Nanobody substitutions against a Gordonia soli helicase

This site on a helicase from Gordonia soli mixes charged and greasy side chains across helix, strand and loop. Covering a greasy patch is usually favorable, but every polar group stripped of water along the way needs a new partner. The binder facing this problem is a 126-residue nanobody. All structures and changes in binding described here are predictions, not measurements.

Target sequence: MRELEARATEAALAGKRVAWFAPTLEIAARSLDEILDHLRASQVVRIRRSTSPRVEVIGGGSIAFASTRNPDAERGRSYDVACIDRADLIDEGRKRSIRFTVMAGEVHERRVAA

Starting nanobody: QVQLVESGGGLVQAGDSLRLSCAASGRTDIISYIAWFRQAPGKEREFVAAINWSDGSTYYADSVRGRFTISKDNAKNTVNLRMNSLKSEDTAIYYCAASIGMAPKDLEDDHLYYYWGQGTQVTVSS

Residues are numbered sequentially along each chain, not by an antibody convention. Each design makes substitutions in the parent sequence, the best nanobody up to that point.

Would you expect D29V, in CDR1, to help this binder engage the target? The starting design has no reliable pose, so its contacts are unknown. No, it should hinder engagement. The variant cannot be placed reliably either, which leaves the cost of trading a charge for a greasy branch unexplained.

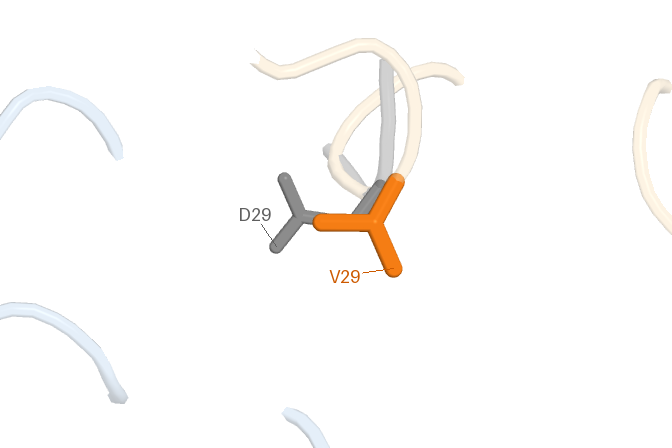
D29V, with the old binder laid onto the new pose and no target residue close enough to draw; close-ups show old side chains gray, new ones orange and target residues blue. Here and below, any dashes link polar atoms that lie close in one sampled model; the text goes by what most predictions agree on, which may be fewer bonds.

Consider Y113T/Y114F, at two CDR3 tyrosines with unknown partners. Does it raise, lower, or preserve binding? It lowers predicted binding. One position loses a ring and the other a hydroxyl, but the pose stays uncertain and their effects cannot be separated.

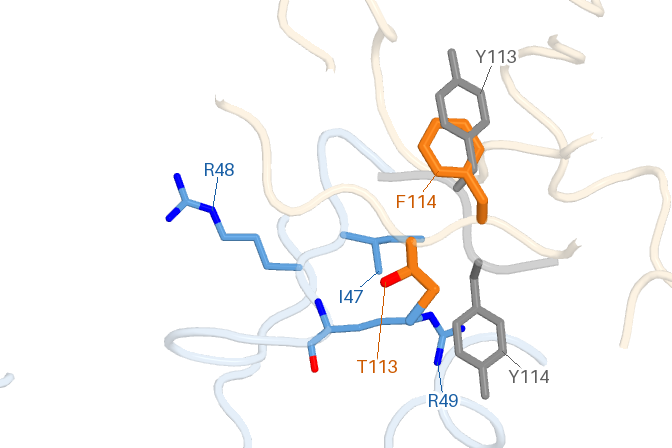
Y113T/Y114F near target I47, R48 and R49, with the old binder laid onto the new pose.

Does Y113D, which turns the first of those tyrosines into a short acid, strengthen or weaken the complex? It weakens the modelled complex. The ring may be useful, though there is still no dependable pose to show how.

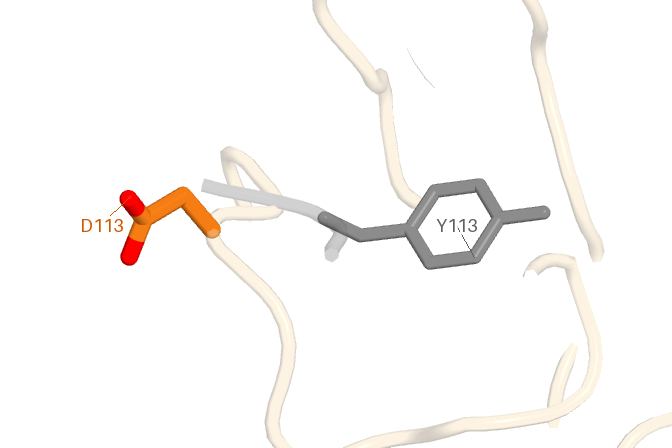
Y113D, with the old binder laid onto the new pose and no target residue within drawing range.

How would you rate H111W, which enlarges a CDR3 ring of unknown contacts: helps, hurts, or neutral? It is predicted to hurt. The nanobody's placement remains unresolved, so no particular contact can be blamed.

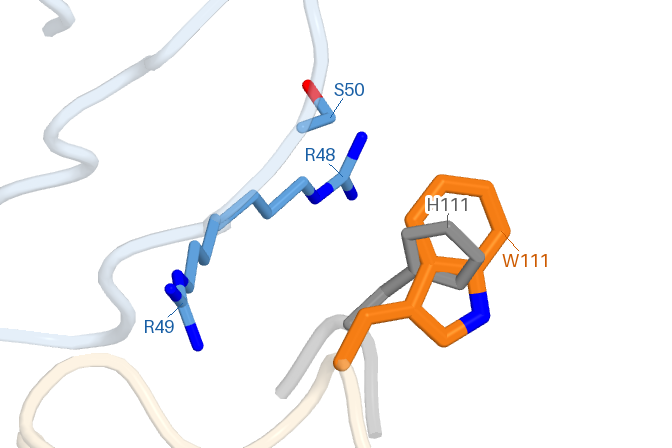
H111W beside target R48, R49 and S50.

What is the impact on binding strength of Y115R, an exchange of aromatic for positive in the still unplaced CDR3? Computed binding strength decreases. No trustworthy structure explains why, and the starting design remains the parent sequence.

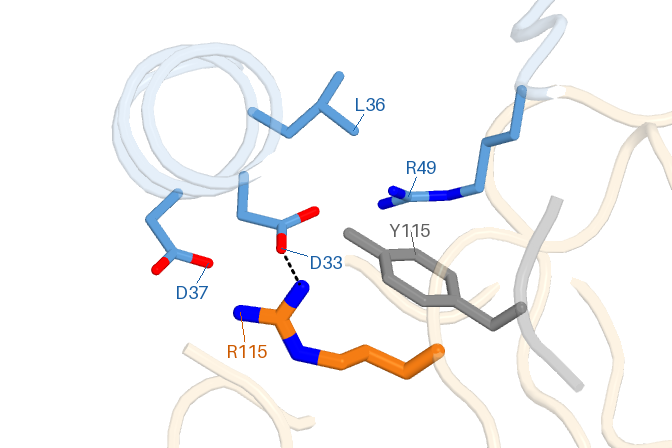
Y115R with target D33, L36, D37 and R49.

What is your verdict on I30M, at a CDR1 isoleucine with no assignable contacts: a help, a hindrance, or neither? A large predicted help. The nanobody now takes a well-defined pose, with M30 resting against target L39 and A41. Methionine is longer and more flexible than isoleucine, and may fit this nonpolar loop patch where a branched side chain cannot. I30M enters the parent sequence.

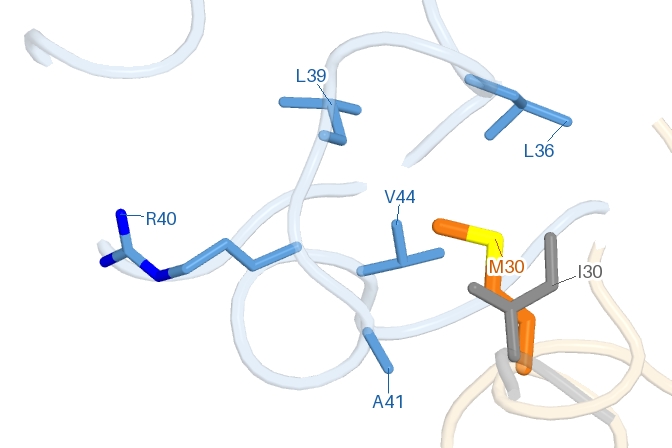
I30M among target L36, L39, R40, A41 and V44.

Binder Y115 hydrogen-bonds to target D33 and lies against L36 on the same helix. Would you expect Y115V to help? No, it should hinder engagement. Valine makes no lasting contact with the target, probably because it is short and has no polar tip to offer the aspartate.

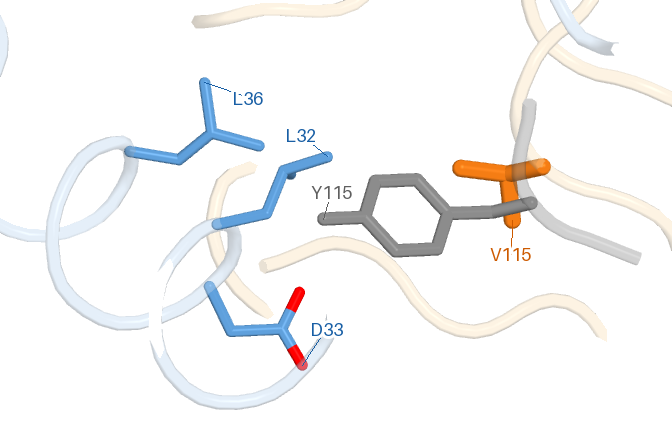
Y115V facing target L32, D33 and L36.

Consider Y114R, at a tyrosine nestled among target L32, I47, R49 and P53, with a backbone hydrogen bond to R49. Does it raise, lower, or preserve binding? It lowers predicted binding sharply. The pose becomes uncertain again. A largely nonpolar pocket bordered by an arginine is likely a poor home for another positive charge.

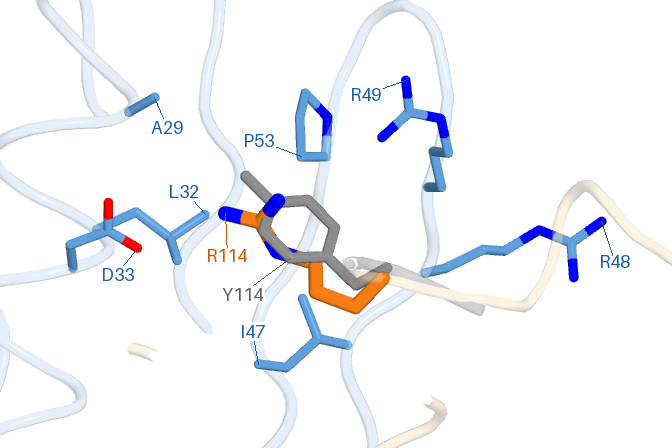
Y114R laid onto the earlier design's pose, near target L32, I47, R49 and P53.

In CDR3, L112 only grazes target R46, I47 and R48. Does L112E strengthen or weaken the complex? It strengthens the modelled complex. The glutamate forms a salt bridge with target R48, so an underused greasy residue apparently gives way to one that complements this basic strand. L112E joins I30M in the parent sequence.

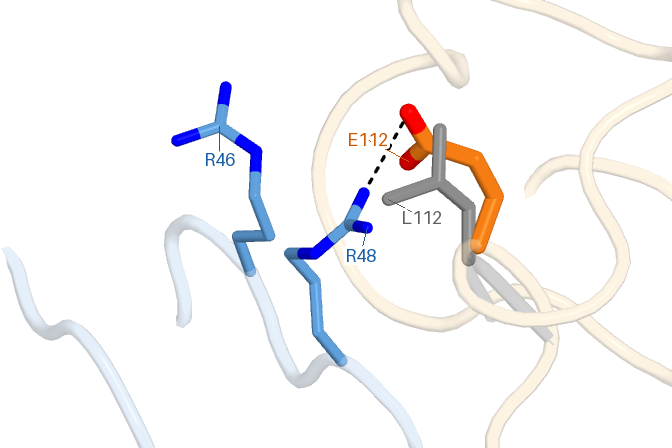
L112E beside target R46 and R48.

Binder D29 just brushes target A41. How would you rate D29I: helps, hurts, or neutral? It is predicted to hurt. Isoleucine makes the same faint contact, while binder R27 loses its hydrogen bond to the target D37 backbone and binder M30 leaves target L39. The aspartate may therefore matter indirectly, by supporting the shape of CDR1.

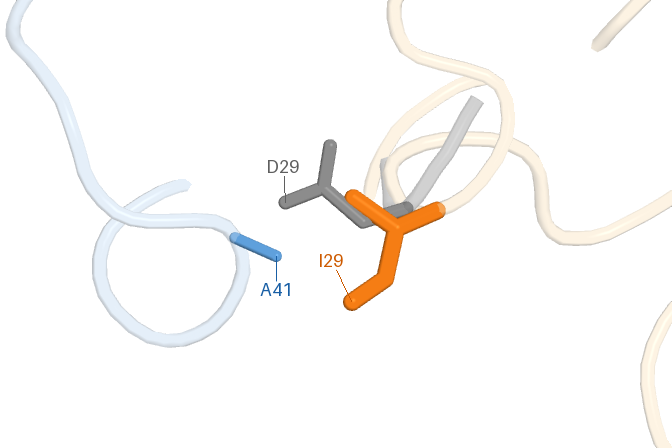
D29I near target A41.

Binder H111 shares a backbone-to-backbone hydrogen bond with target R49, which binder Y113 scarcely reaches. What is the impact of H111S/Y113W? Computed binding strength decreases greatly. Serine keeps the backbone bond, leans on target R49 and adds a hydrogen bond to target R48. Tryptophan stays peripheral, and binder Y114 loses touch with target P53. A disturbed tyrosine pocket may contribute, but the contacts explain neither the size of the drop nor which substitution causes it.

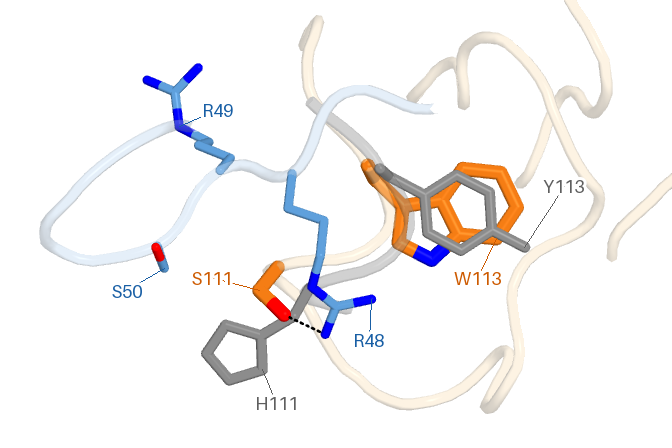
H111S/Y113W with target R48, R49 and S50.

What is your verdict on Y115R in the present parent sequence, where the tyrosine engages target D33 and L36: a help, a hindrance, or neither? Neither, really, as predicted binding is about the same. Arginine forms a salt bridge with target D33, and binder Q1 and D29 gain contacts with target D37 and A41, respectively. However, binder M30 parts from target V44, and binder Y114 loses its hold on target R49. Gains and losses seem to cancel, whereas the same substitution fares worse in the starting design. The parent sequence keeps tyrosine.

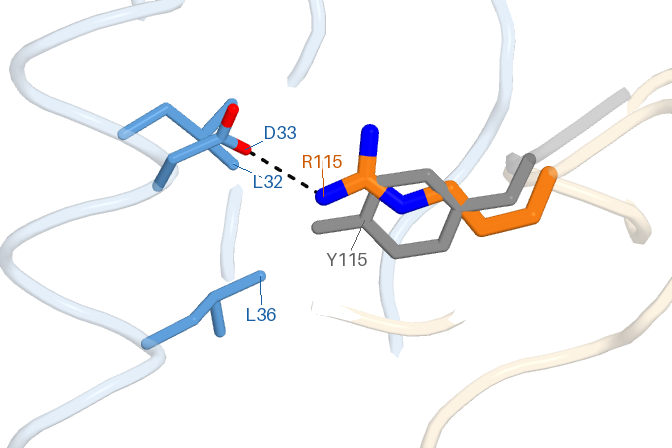
Y115R facing target L32, D33 and L36.

In CDR3, M102 touches target V45 and pairs with its backbone, while P104 has no regular partner. Would you expect M102F/P104V to help? Yes, it should help. Phenylalanine spreads over target S42, V44, V45 and I58, with backbone hydrogen bonds to V44 and V45. Binder V104 finds no lasting contact, but binder I100 and A103 gain backbone pairing with target I47 and V45, respectively. The ring may cover the surface better, and removing proline may free the loop to align with the strand. Neither substitution can be credited alone, and both enter the parent sequence.

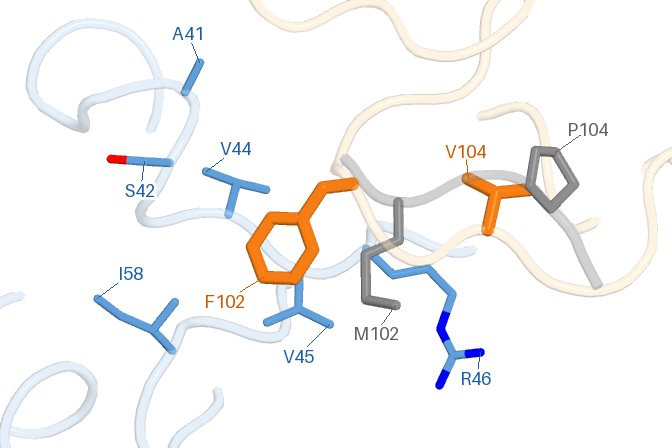
M102F/P104V with target S42, V44, V45, R46 and I58.

Consider R27E/Y114A. In CDR1, R27 hydrogen-bonds to the backbone of target L36, D37 and L39, while binder Y114 occupies its pocket by target L32 and I47. Does the pair raise, lower, or preserve binding? It lowers predicted binding severely, and no reliable pose survives. Glutamate cannot donate hydrogen bonds to backbone carbonyls, and alanine would leave the pocket mostly empty, so either change could be responsible.

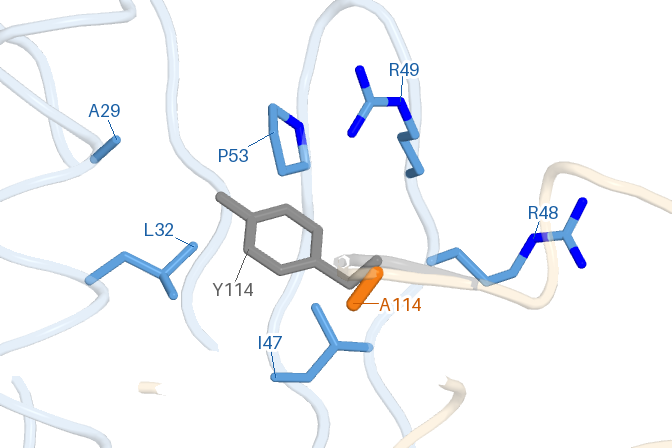
Y114A laid onto the earlier design's pose, near target L32, I47, R49 and P53.

In CDR3, G101 skims target V44, V45 and R46. Does G101W strengthen or weaken the complex? It greatly weakens the modelled complex. The nanobody can no longer be placed with confidence. This glycine sits between residues that pair with the target backbone, and a bulky ring would plausibly pry the chains apart.

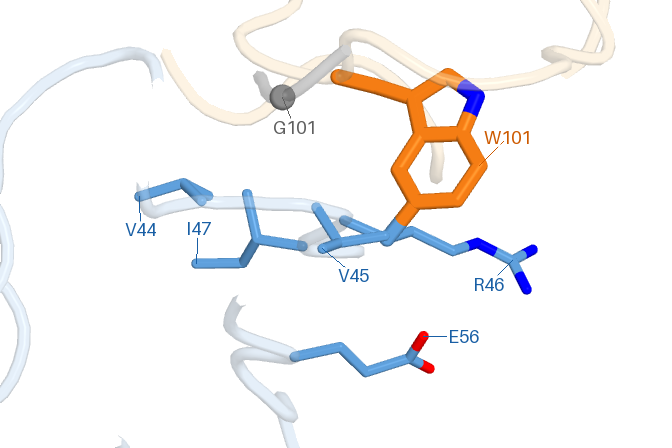
G101W with target V44, V45, R46, I47 and E56.

How would you rate G101M, which puts a flexible chain at that same lightly contacting position: helps, hurts, or neutral? It is predicted to hurt badly, and the pose again becomes uncertain. Since even an adaptable side chain fails, the position probably has little room or needs a backbone shape that glycine allows.

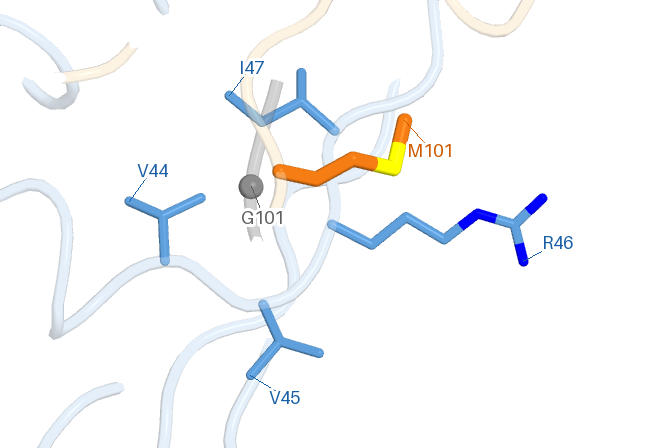
G101M with target V44, V45, R46 and I47.

What is the impact of D29I now that the parent sequence carries M102F/P104V, with the aspartate still only brushing target A41? Computed binding strength decreases steeply. The pose shifts and isoleucine holds no steady contact. Binder Q1 loses target D33, and binder M30 loses target L39. A close approach of like charges, binder K105 and target R46, also disappears, evidently without compensating. A role for aspartate in shaping CDR1 would fit every result at this position.

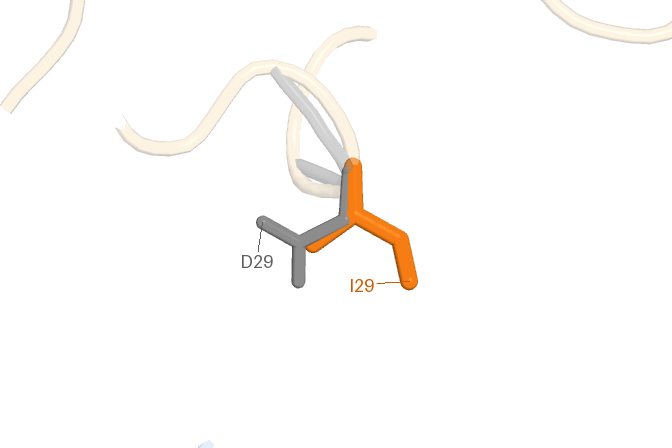
D29I, with the old binder laid onto the new pose and no target residue near enough to show.

Binder H111 pairs with the target R49 backbone and touches target S50, while binder Y114 fills its pocket. What is your verdict on H111E/Y114Q: a help, a hindrance, or neither? A major predicted hindrance. Glutamate keeps the backbone bond, rests on target R49 and forms a salt bridge with target R48. Glutamine contacts only target I47, hydrogen-bonding to its backbone. Binder Q1 and R27 lose hydrogen bonds to target D37, as does binder I100 to target I47. The missing ring is a plausible cause, though the pair does not isolate it.

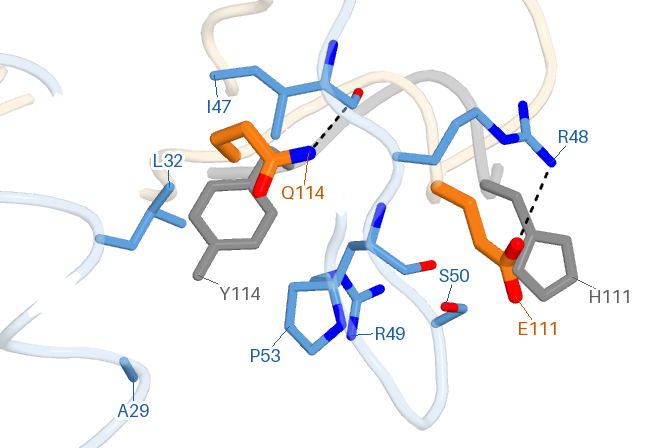
H111E/Y114Q among target L32, I47, R48, R49, S50 and P53.

The best design overall carries I30M/M102F/P104V/L112E. It has a confidently modelled interface and is predicted to bind far better than the start.

Its sequence: QVQLVESGGGLVQAGDSLRLSCAASGRTDMISYIAWFRQAPGKEREFVAAINWSDGSTYYADSVRGRFTISKDNAKNTVNLRMNSLKSEDTAIYYCAASIGFAVKDLEDDHEYYYWGQGTQVTVSS

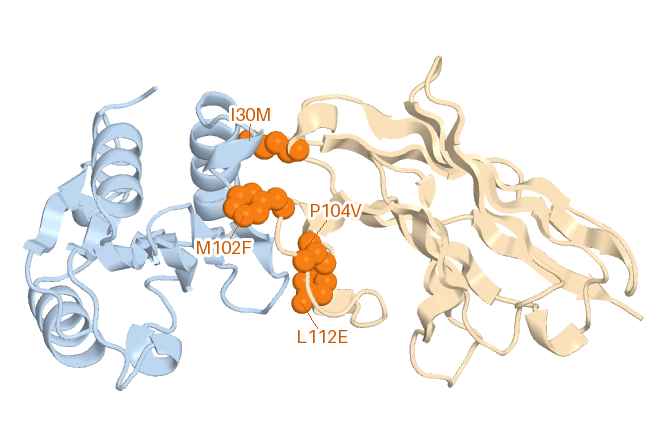
The final complex, with the target pale blue, the binder pale orange and side chains that differ from the start as orange spheres.

The predictions favor a binder whose CDR3 backbone pairs with the target from V44 to R49, through binder positions 100, 102, 103 and 111. Along that stretch of the binder they favor glycine at 101, phenylalanine at 102 together with valine at 104, and an acid at 112 that joins D109 against target R48. Tyrosine suits binder position 114, in the pocket of target L32, I47, R49 and P53, and position 115 appears to need a long side chain that can bond to target D33. In CDR1, the preferred arrangement is arginine at 27 against the target backbone, aspartate at 29, and flexible, nonpolar methionine at 30.

The predictions disfavor bulk at binder position 101, greasy branched residues at 29, and loss of the ring at 114, and no design that replaces Y113 improves on its parent sequence. An added salt bridge is expected to pay only when the surrounding packing and backbone hydrogen bonds survive.